The target is the ATP synthase epsilon chain from Planctomycetia: MSDLRCVVVTPEQTELDVTADSITVPLFDGEMGILKGHSPLVGRLGYGALNVKNASQTDSYFIEGGFVQVSENVVSVLTDKLVPLSDITAQAASDAMQAALAMPMSKPEDTVVRTKAVSRAQAMTRVAG

The starting nanobody, numbered sequentially along its chain: QVQLQESGGGLVQAGGSLRLSCAASGTTSIIDLMGWYRQAPGKEREFVATILVTGYTNYADSVKGRFTISRDNAKNTVYLQMNSLKPEDTAVYYCAVARLKDVLPLGEFDYWGQGTQVTVSS

Modelled complex:
Amino acid sequence: MSDLRCVVVTPEQTELDVTADSITVPLFDGEMGILKGHSPLVGRLGYGALNVKNASQTDSYFIEGGFVQVSENVVSVLTDKLVPLSDITAQAASDAMQAALAMPMSKPEDTVVRTKAVSRAQAMTRVAG
Amino acid sequence: QVQLQESGGGLVQAGGSLRLSCAASGTTSIIDLMGWYRQAPGKEREFVATILVTGYTNYADSVKGRFTISRDNAKNTVYLQMNSLKPEDTAVYYCAVARLKDVLPLGEFDYWGQGTQVTVSS
């Protein structure tokens, strides 16, 4: 039985390829924990933390959407950007929320863009330490 | 707007094979996630197989070893090779796709095909 692997790819490059004891992914509708032996899964990622635990160490990253597949102990994440969670400060979260709330709402498509920006800022607030 | 057209369905005897195709049109962008789902009468739609643009594949346990998903990125087309078919594989098979850059996710997939009937007789 293979070890659990976490592979994160962006359009530019492979950002992460490590073994793990457990992985937590931020699905668009809730967080999900993945352990060795997990059944096949495909999911859409929202905004939130990707946590990769190995022994007593947890490496955490902020995810801004994407996709996850789980197959034969490989958790494959495709996302636009992978940012260390330590870069998500309370000030950055506050700034992001202010910017999101200042976005226009005059057209129907503006509502979609603004909603994503608010959701992103809310997720940043939740993970800021 | 992406439009999906499935083909390759039909009637086949148990133990037989079929190959489904689904071509995506209305975009020149590469599609990041493509997959197949199926729905039997009176049942919920269920996952069959998915493939990422990177080539990573994923299969439902019920089809693993019998079905193979593949994609041709130049044609924006996904395929499902179905071998050793069983009566319980009888369903409408749907193609589904998603892109990283789509605006607001309403679910795992952004676009769905109309479906193609697969019937496996005993």

Every structure and outcome here is a computed prediction, and nothing has been measured at the bench.

What happens if the nanobody takes V53→I, L100→F and V103→G? In CDR2, V53 touches target L78. In CDR3, L100 lies against target P11, G66, F67, L78 and T79, and V103 meets target V112 and K116. The edits are predicted to diminish binding sharply, leaving no reliable pose. Phenylalanine may crowd its site, while glycine may loosen the loop.

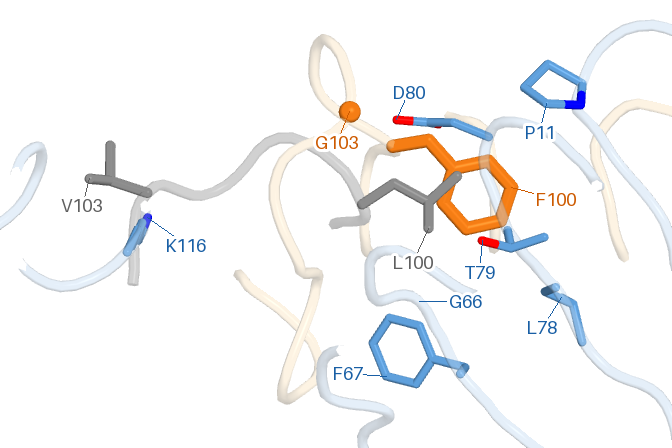
L100→F and V103→G near target F67, L78 and K116, with old side chains gray, new ones orange and target residues blue. These views use one predicted model apiece and draw its polar contacts as dashes; the discussion ignores those that don't recur across predictions.

Can CDR2 hold T50→F, L52→F and Y59→F? T50 touches target V42 and hydrogen-bonds to Q69, L52 rests on target Q69 and L78, and Y59 grazes target P40. Predicted binding diminishes, and the placement becomes uncertain. Phenylalanine cannot make threonine's side-chain hydrogen bond, a plausible cost.

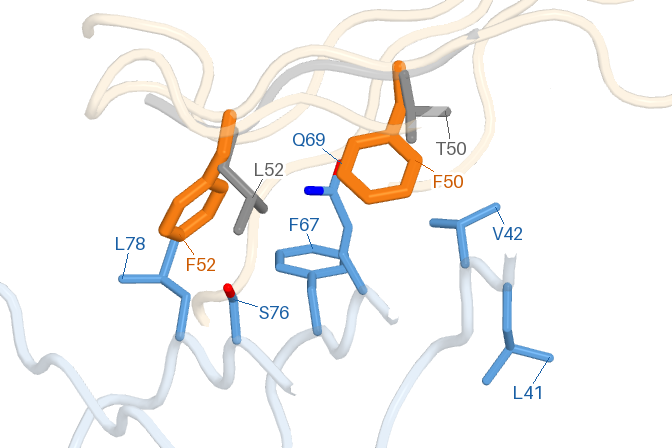
L52→F and T50→F, overlaid on the baseline pose, near target V42, Q69 and L78.

What about L52→R, D102→S and G107→L? L52 meets target Q69 and L78, while D102 skims target R44 and K116, and G107 skims target F28 and R44. This round is predicted to diminish binding greatly, with no dependable arrangement. A charge beside the target's nonpolar L78 may be unwelcome.

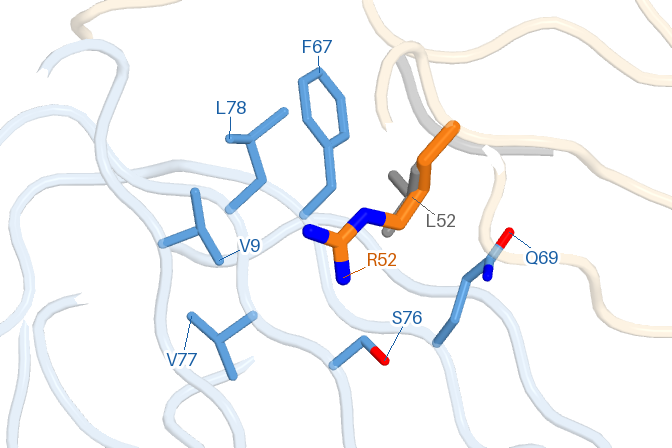
L52→R, overlaid on the baseline pose, near target F67, Q69 and L78.

Suppose L100→F and V103→G come with E108→D? The first two residues touch the target's F67 patch and its helix at V112, respectively, and E108 lies against target G43. A steep drop in binding is predicted, again without a credible pose. The pair shared with the first round is the natural suspect.

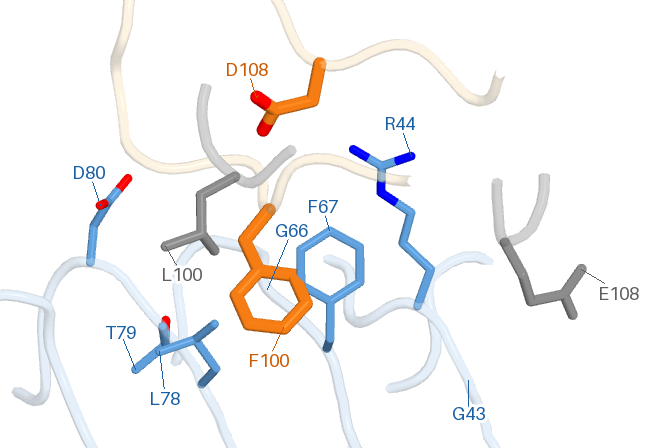
L100→F and E108→D, overlaid on the baseline pose, near target G43, F67 and L78.

How do Y56→F, L100→M and D102→A fare? Y56 touches target S76 and makes a backbone hydrogen bond to Q69. L100 occupies the target's F67 patch, and D102 skims target R44 and K116. The edits are predicted to boost binding greatly, and this design becomes the baseline.

F56 keeps its predecessor's contacts and adds target V7. M100 trades target P11 for D80, and A102 forms a backbone hydrogen bond with target K116. Elsewhere, binder K64 gains a salt bridge to target E72, and binder G107 and E108 gain backbone hydrogen bonds to target R44. Flexible methionine may help CDR3 settle, and phenylalanine suits a nonpolar neighbor like V7, but no edit can claim the credit alone.

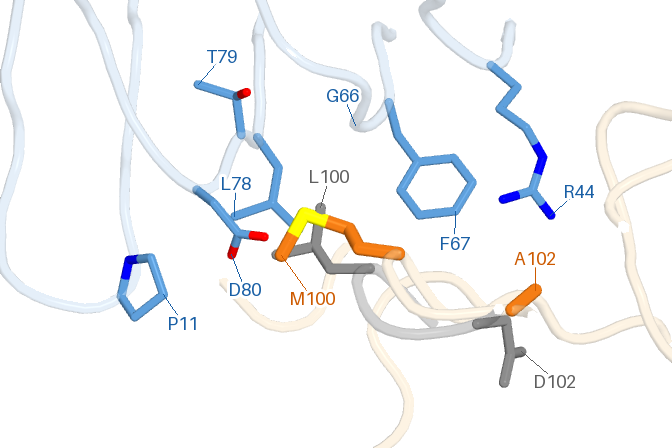
L100→M and D102→A near target R44, F67, L78 and D80.

What follows from L33→D, A98→W and M100→Q? All three old residues touch target F67, and L33, in CDR1, also reaches target V42. Binding is predicted to diminish severely, and no trustworthy pose emerges. Polar groups and a bulky ring probably fit poorly on this hydrophobic surface.

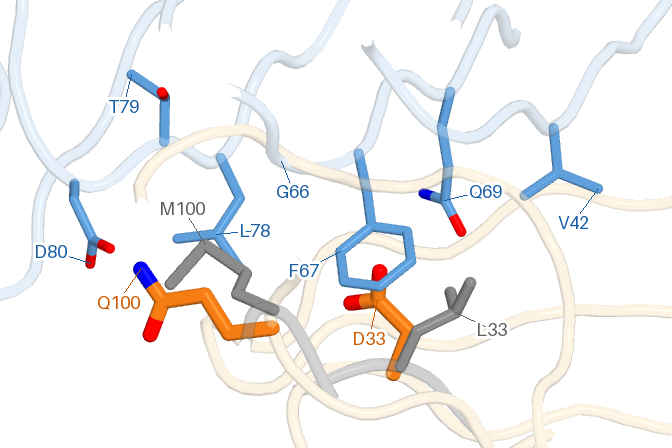
M100→Q and L33→D, overlaid on the baseline pose, near target V42, F67 and L78.

And the all-nonpolar set L33→M, L106→A and F109→L? L33 bridges target V42 and F67, while L106 brushes target F28 and F109 brushes target R44. The set is predicted to diminish binding heavily, leaving the docking unresolved. Shape may matter at 33, or the CDR3 side chains may support their own loop.

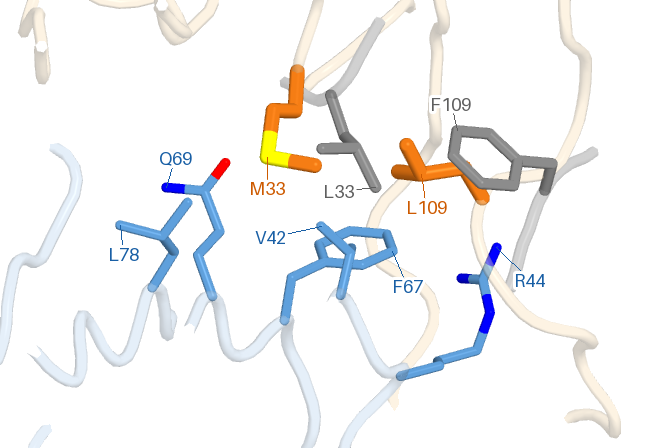
L33→M and F109→L near target V42, R44 and F67.

Is there room for T54→F, M100→F and L106→R? T54 touches target V9, M100 the target's F67 patch, and L106, faintly, target F28. The prediction is greatly diminished binding with no settled pose. A rigid ring at 100 is again a possible cause.

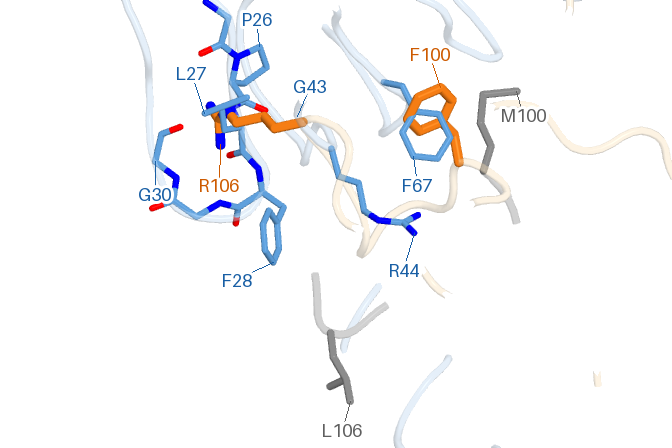
M100→F and L106→R, overlaid on the baseline pose, near target F28, R44 and F67.

What do L52→I, K101→E and E108→D do? L52 meets target Q69 and L78, K101 grazes target D80, and E108 touches target G43 and bonds through the backbone to R44. They are predicted to diminish binding sharply. Yet I52 and D108 keep those contacts, D108 adds a hydrogen bond to the R44 backbone, and E101 grazes target K116. Binder M100 gains target P11, while binder D32 loses target L78. These contacts do not explain so large a drop.

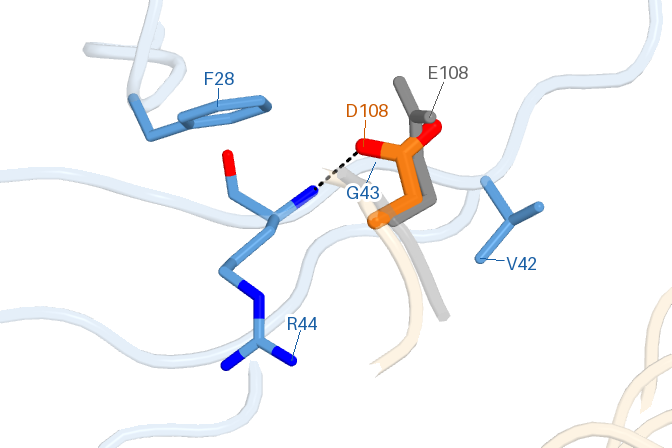
E108→D near target G43 and R44.

Where do N58→S, M100→L and D110→E lead? N58 hydrogen-bonds to the backbone of target L41 and touches Q69 and S71. M100 sits on the target's F67 patch, and D110 forms a salt bridge with target R44. Predicted binding diminishes greatly. S58 retains only Q69, L100 swaps D80 for P11, and E110 has no lasting partner. Despite some gains elsewhere, binder F56 and R99 lose their backbone bonds to the target. Side-chain length probably matters at 58 and 110, even when polarity or charge is preserved.

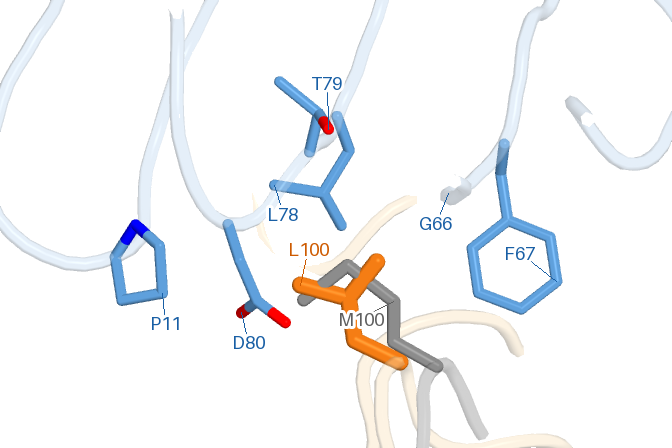
M100→L near target P11, F67, L78 and D80.

How about L33→I, M100→F and L104→I? L33 and M100 both touch target F67, and L104 touches target V112. A large loss of binding is predicted, with no convincing placement. Every design with F100 has lost ground, suggesting a poor fit, although that edit never appears alone.

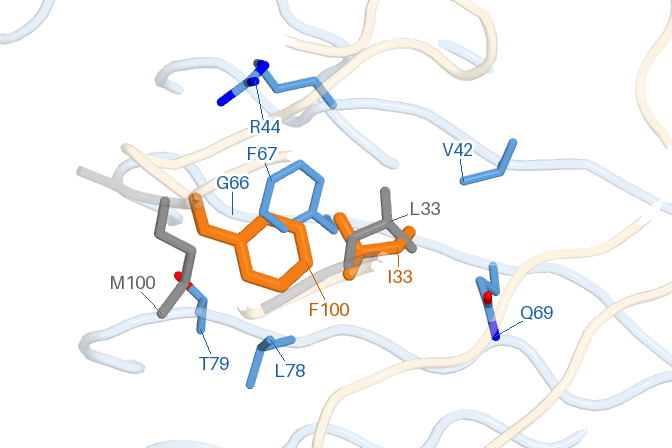
M100→F and L33→I, overlaid on the baseline pose, near target V42, F67 and L78.

What comes of D32→N, L33→M and L106→Y? D32 lies against target F67 and L78, L33 against V42 and F67, and L106 brushes target F28. They are predicted to diminish binding markedly, and the pose is undetermined. Aspartate, methionine and isoleucine at 33 have all accompanied losses, hinting that leucine's shape suits this spot.

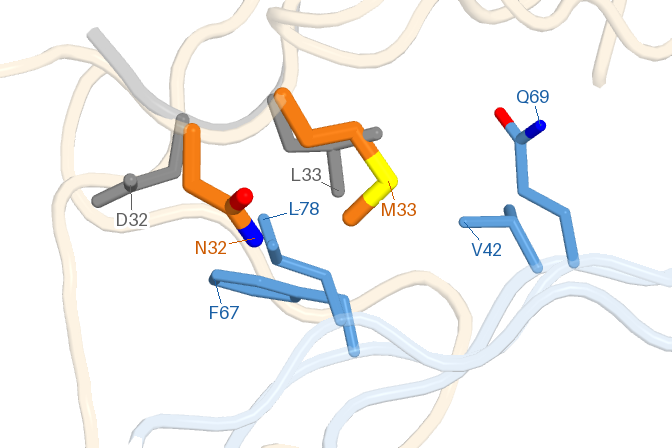
L33→M and D32→N, overlaid on the baseline pose, near target V42, F67 and L78.

What might I30→P, Y59→L and A102→V do? I30 makes no consistent contact, Y59 grazes target P40, and A102 has its backbone bond to target K116. This round is predicted to boost binding, and it becomes the baseline. P30 and V102 have no persistent partners, L59 still grazes P40, and binder E108 now sits near the like-charged target D29. The contacts do not account for the gain, though proline might stiffen CDR1 helpfully.

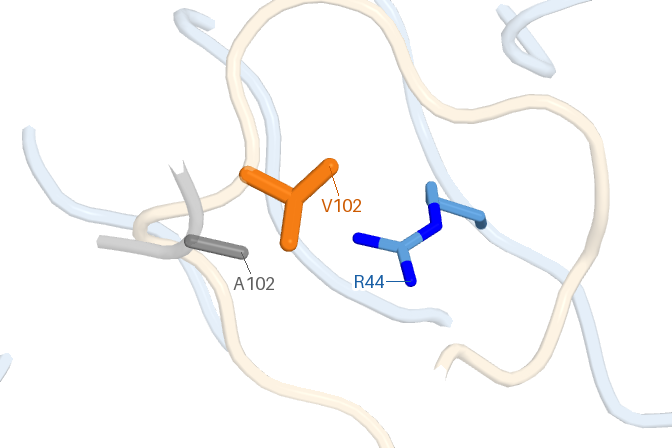
A102→V near target R44.

Does the interface accept L52→V, A98→V and L104→E? L52 rests on target Q69 and L78, A98 touches target F67, and L104 now has no regular contact. Binding is predicted to diminish steeply, without a reliable pose. Valine may be too short at 52 and too bulky at 98.

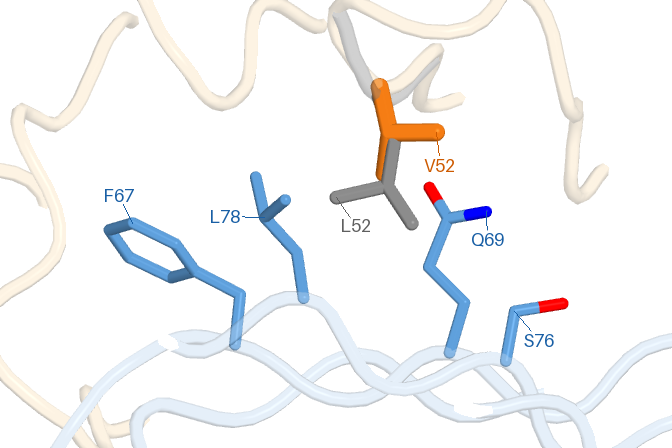
L52→V, overlaid on the baseline pose, near target Q69 and L78.

And L52→S with A98→V and G107→W? L52 again starts against target Q69 and L78, and A98 against F67, while G107 bonds through the backbone to target R44. The trio is predicted to diminish binding greatly, leaving the arrangement unclear. Tryptophan may distort the loop at 107. Every replacement of L52, even isoleucine, has accompanied a loss, so its exact shape may count.

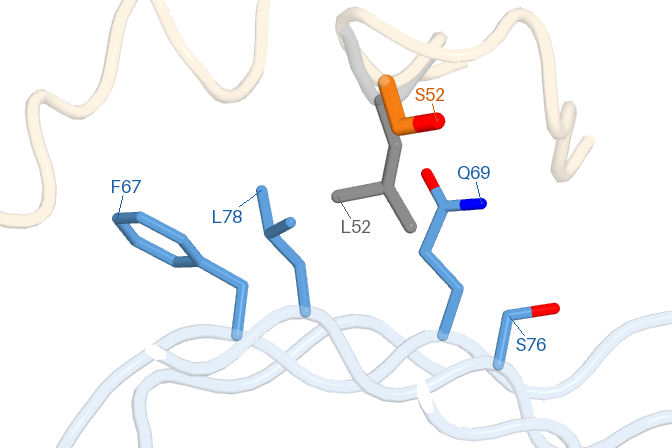
L52→S, overlaid on the baseline pose, near target Q69 and L78.

What if CDR3 takes R99→W, V102→F and D110→L? Target R44 has a backbone hydrogen bond with R99 and a salt bridge with D110, while V102 has no fixed partner. Predicted binding diminishes drastically, and no firm pose is found. Leucine cannot pair with arginine's charge, a likely contributor.

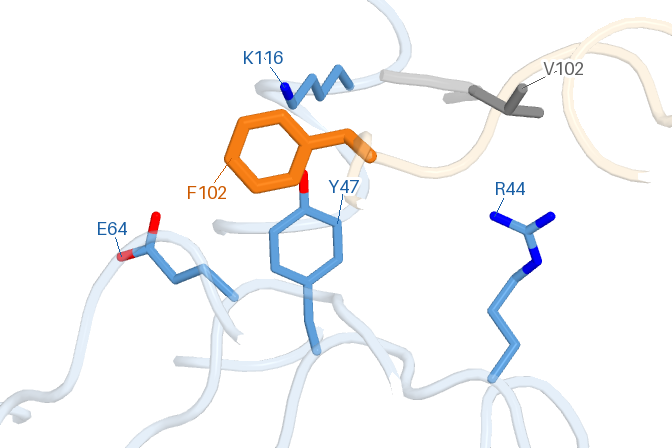
V102→F, overlaid on the baseline pose, near target R44 and K116.

What do we get from F56→I, M100→L and F109→Y? F56 now touches target V74 and S76 and keeps its backbone bond to Q69. M100 covers the target's F67 patch, and F109 brushes target R44. The edits are predicted to diminish binding. I56 exchanges V74 for V9, L100 exchanges D80 for P11, and Y109 brushes target V42 and R44. Binder V53 gains target P11, but binder D32 loses target L78 and binder E108 moves away from target G43 and D29. Both returns to L100 lose ground, consistent with a preference for methionine, though neither isolates it.

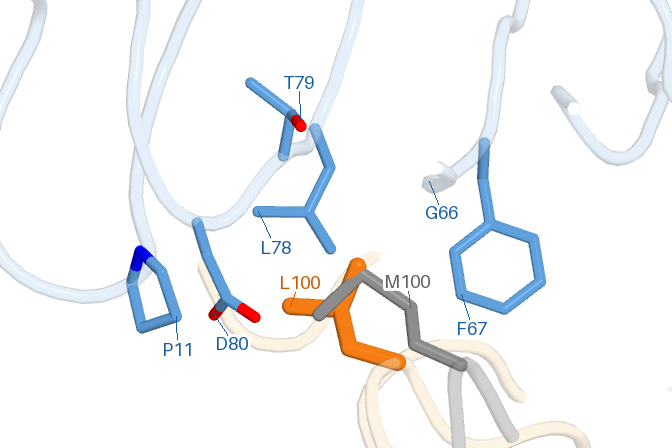
M100→L near target P11, F67, L78 and D80.

The best design overall carries I30→P, Y56→F, Y59→L, L100→M and D102→V. It has a confidently modelled interface and is predicted to bind far better than the start.

Its sequence is: QVQLQESGGGLVQAGGSLRLSCAASGTTSPIDLMGWYRQAPGKEREFVATILVTGFTNLADSVKGRFTISRDNAKNTVYLQMNSLKPEDTAVYYCAVARMKVVLPLGEFDYWGQGTQVTVSS

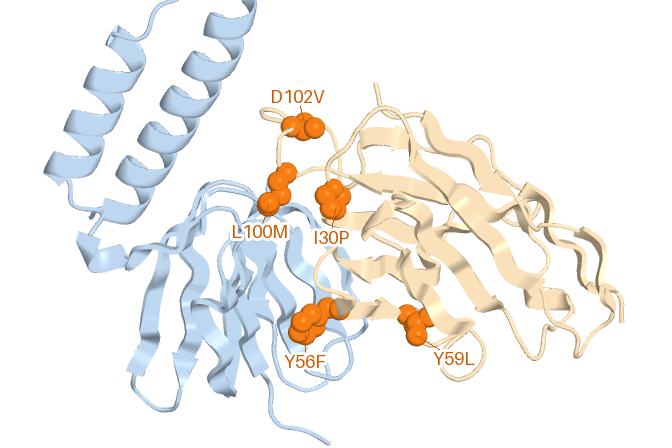
The whole final complex, with the target pale blue, the binder pale orange and side chains that differ from the start as orange spheres.

So what does this target want? The predictions favor closely fitted nonpolar side chains over target V42, F67 and L78: leucine at binder positions 33 and 52, small alanine at 98 and flexible methionine at 100. Phenylalanine at binder 56 suits the surface by target V74 and S76.

They also favor polar partners of the right length around that core: binder T50 for target Q69, N58 for the target L41 backbone, K64 for target E72 and D110 for target R44, which also takes backbone bonds with binder R99, G107 and E108. Binder positions 30, 59 and 102 tolerate some change. With the caution that edits always come in groups, the predictions argue against adding rings or charges to the core, enlarging 98 or 107, and disturbing the partners of R44.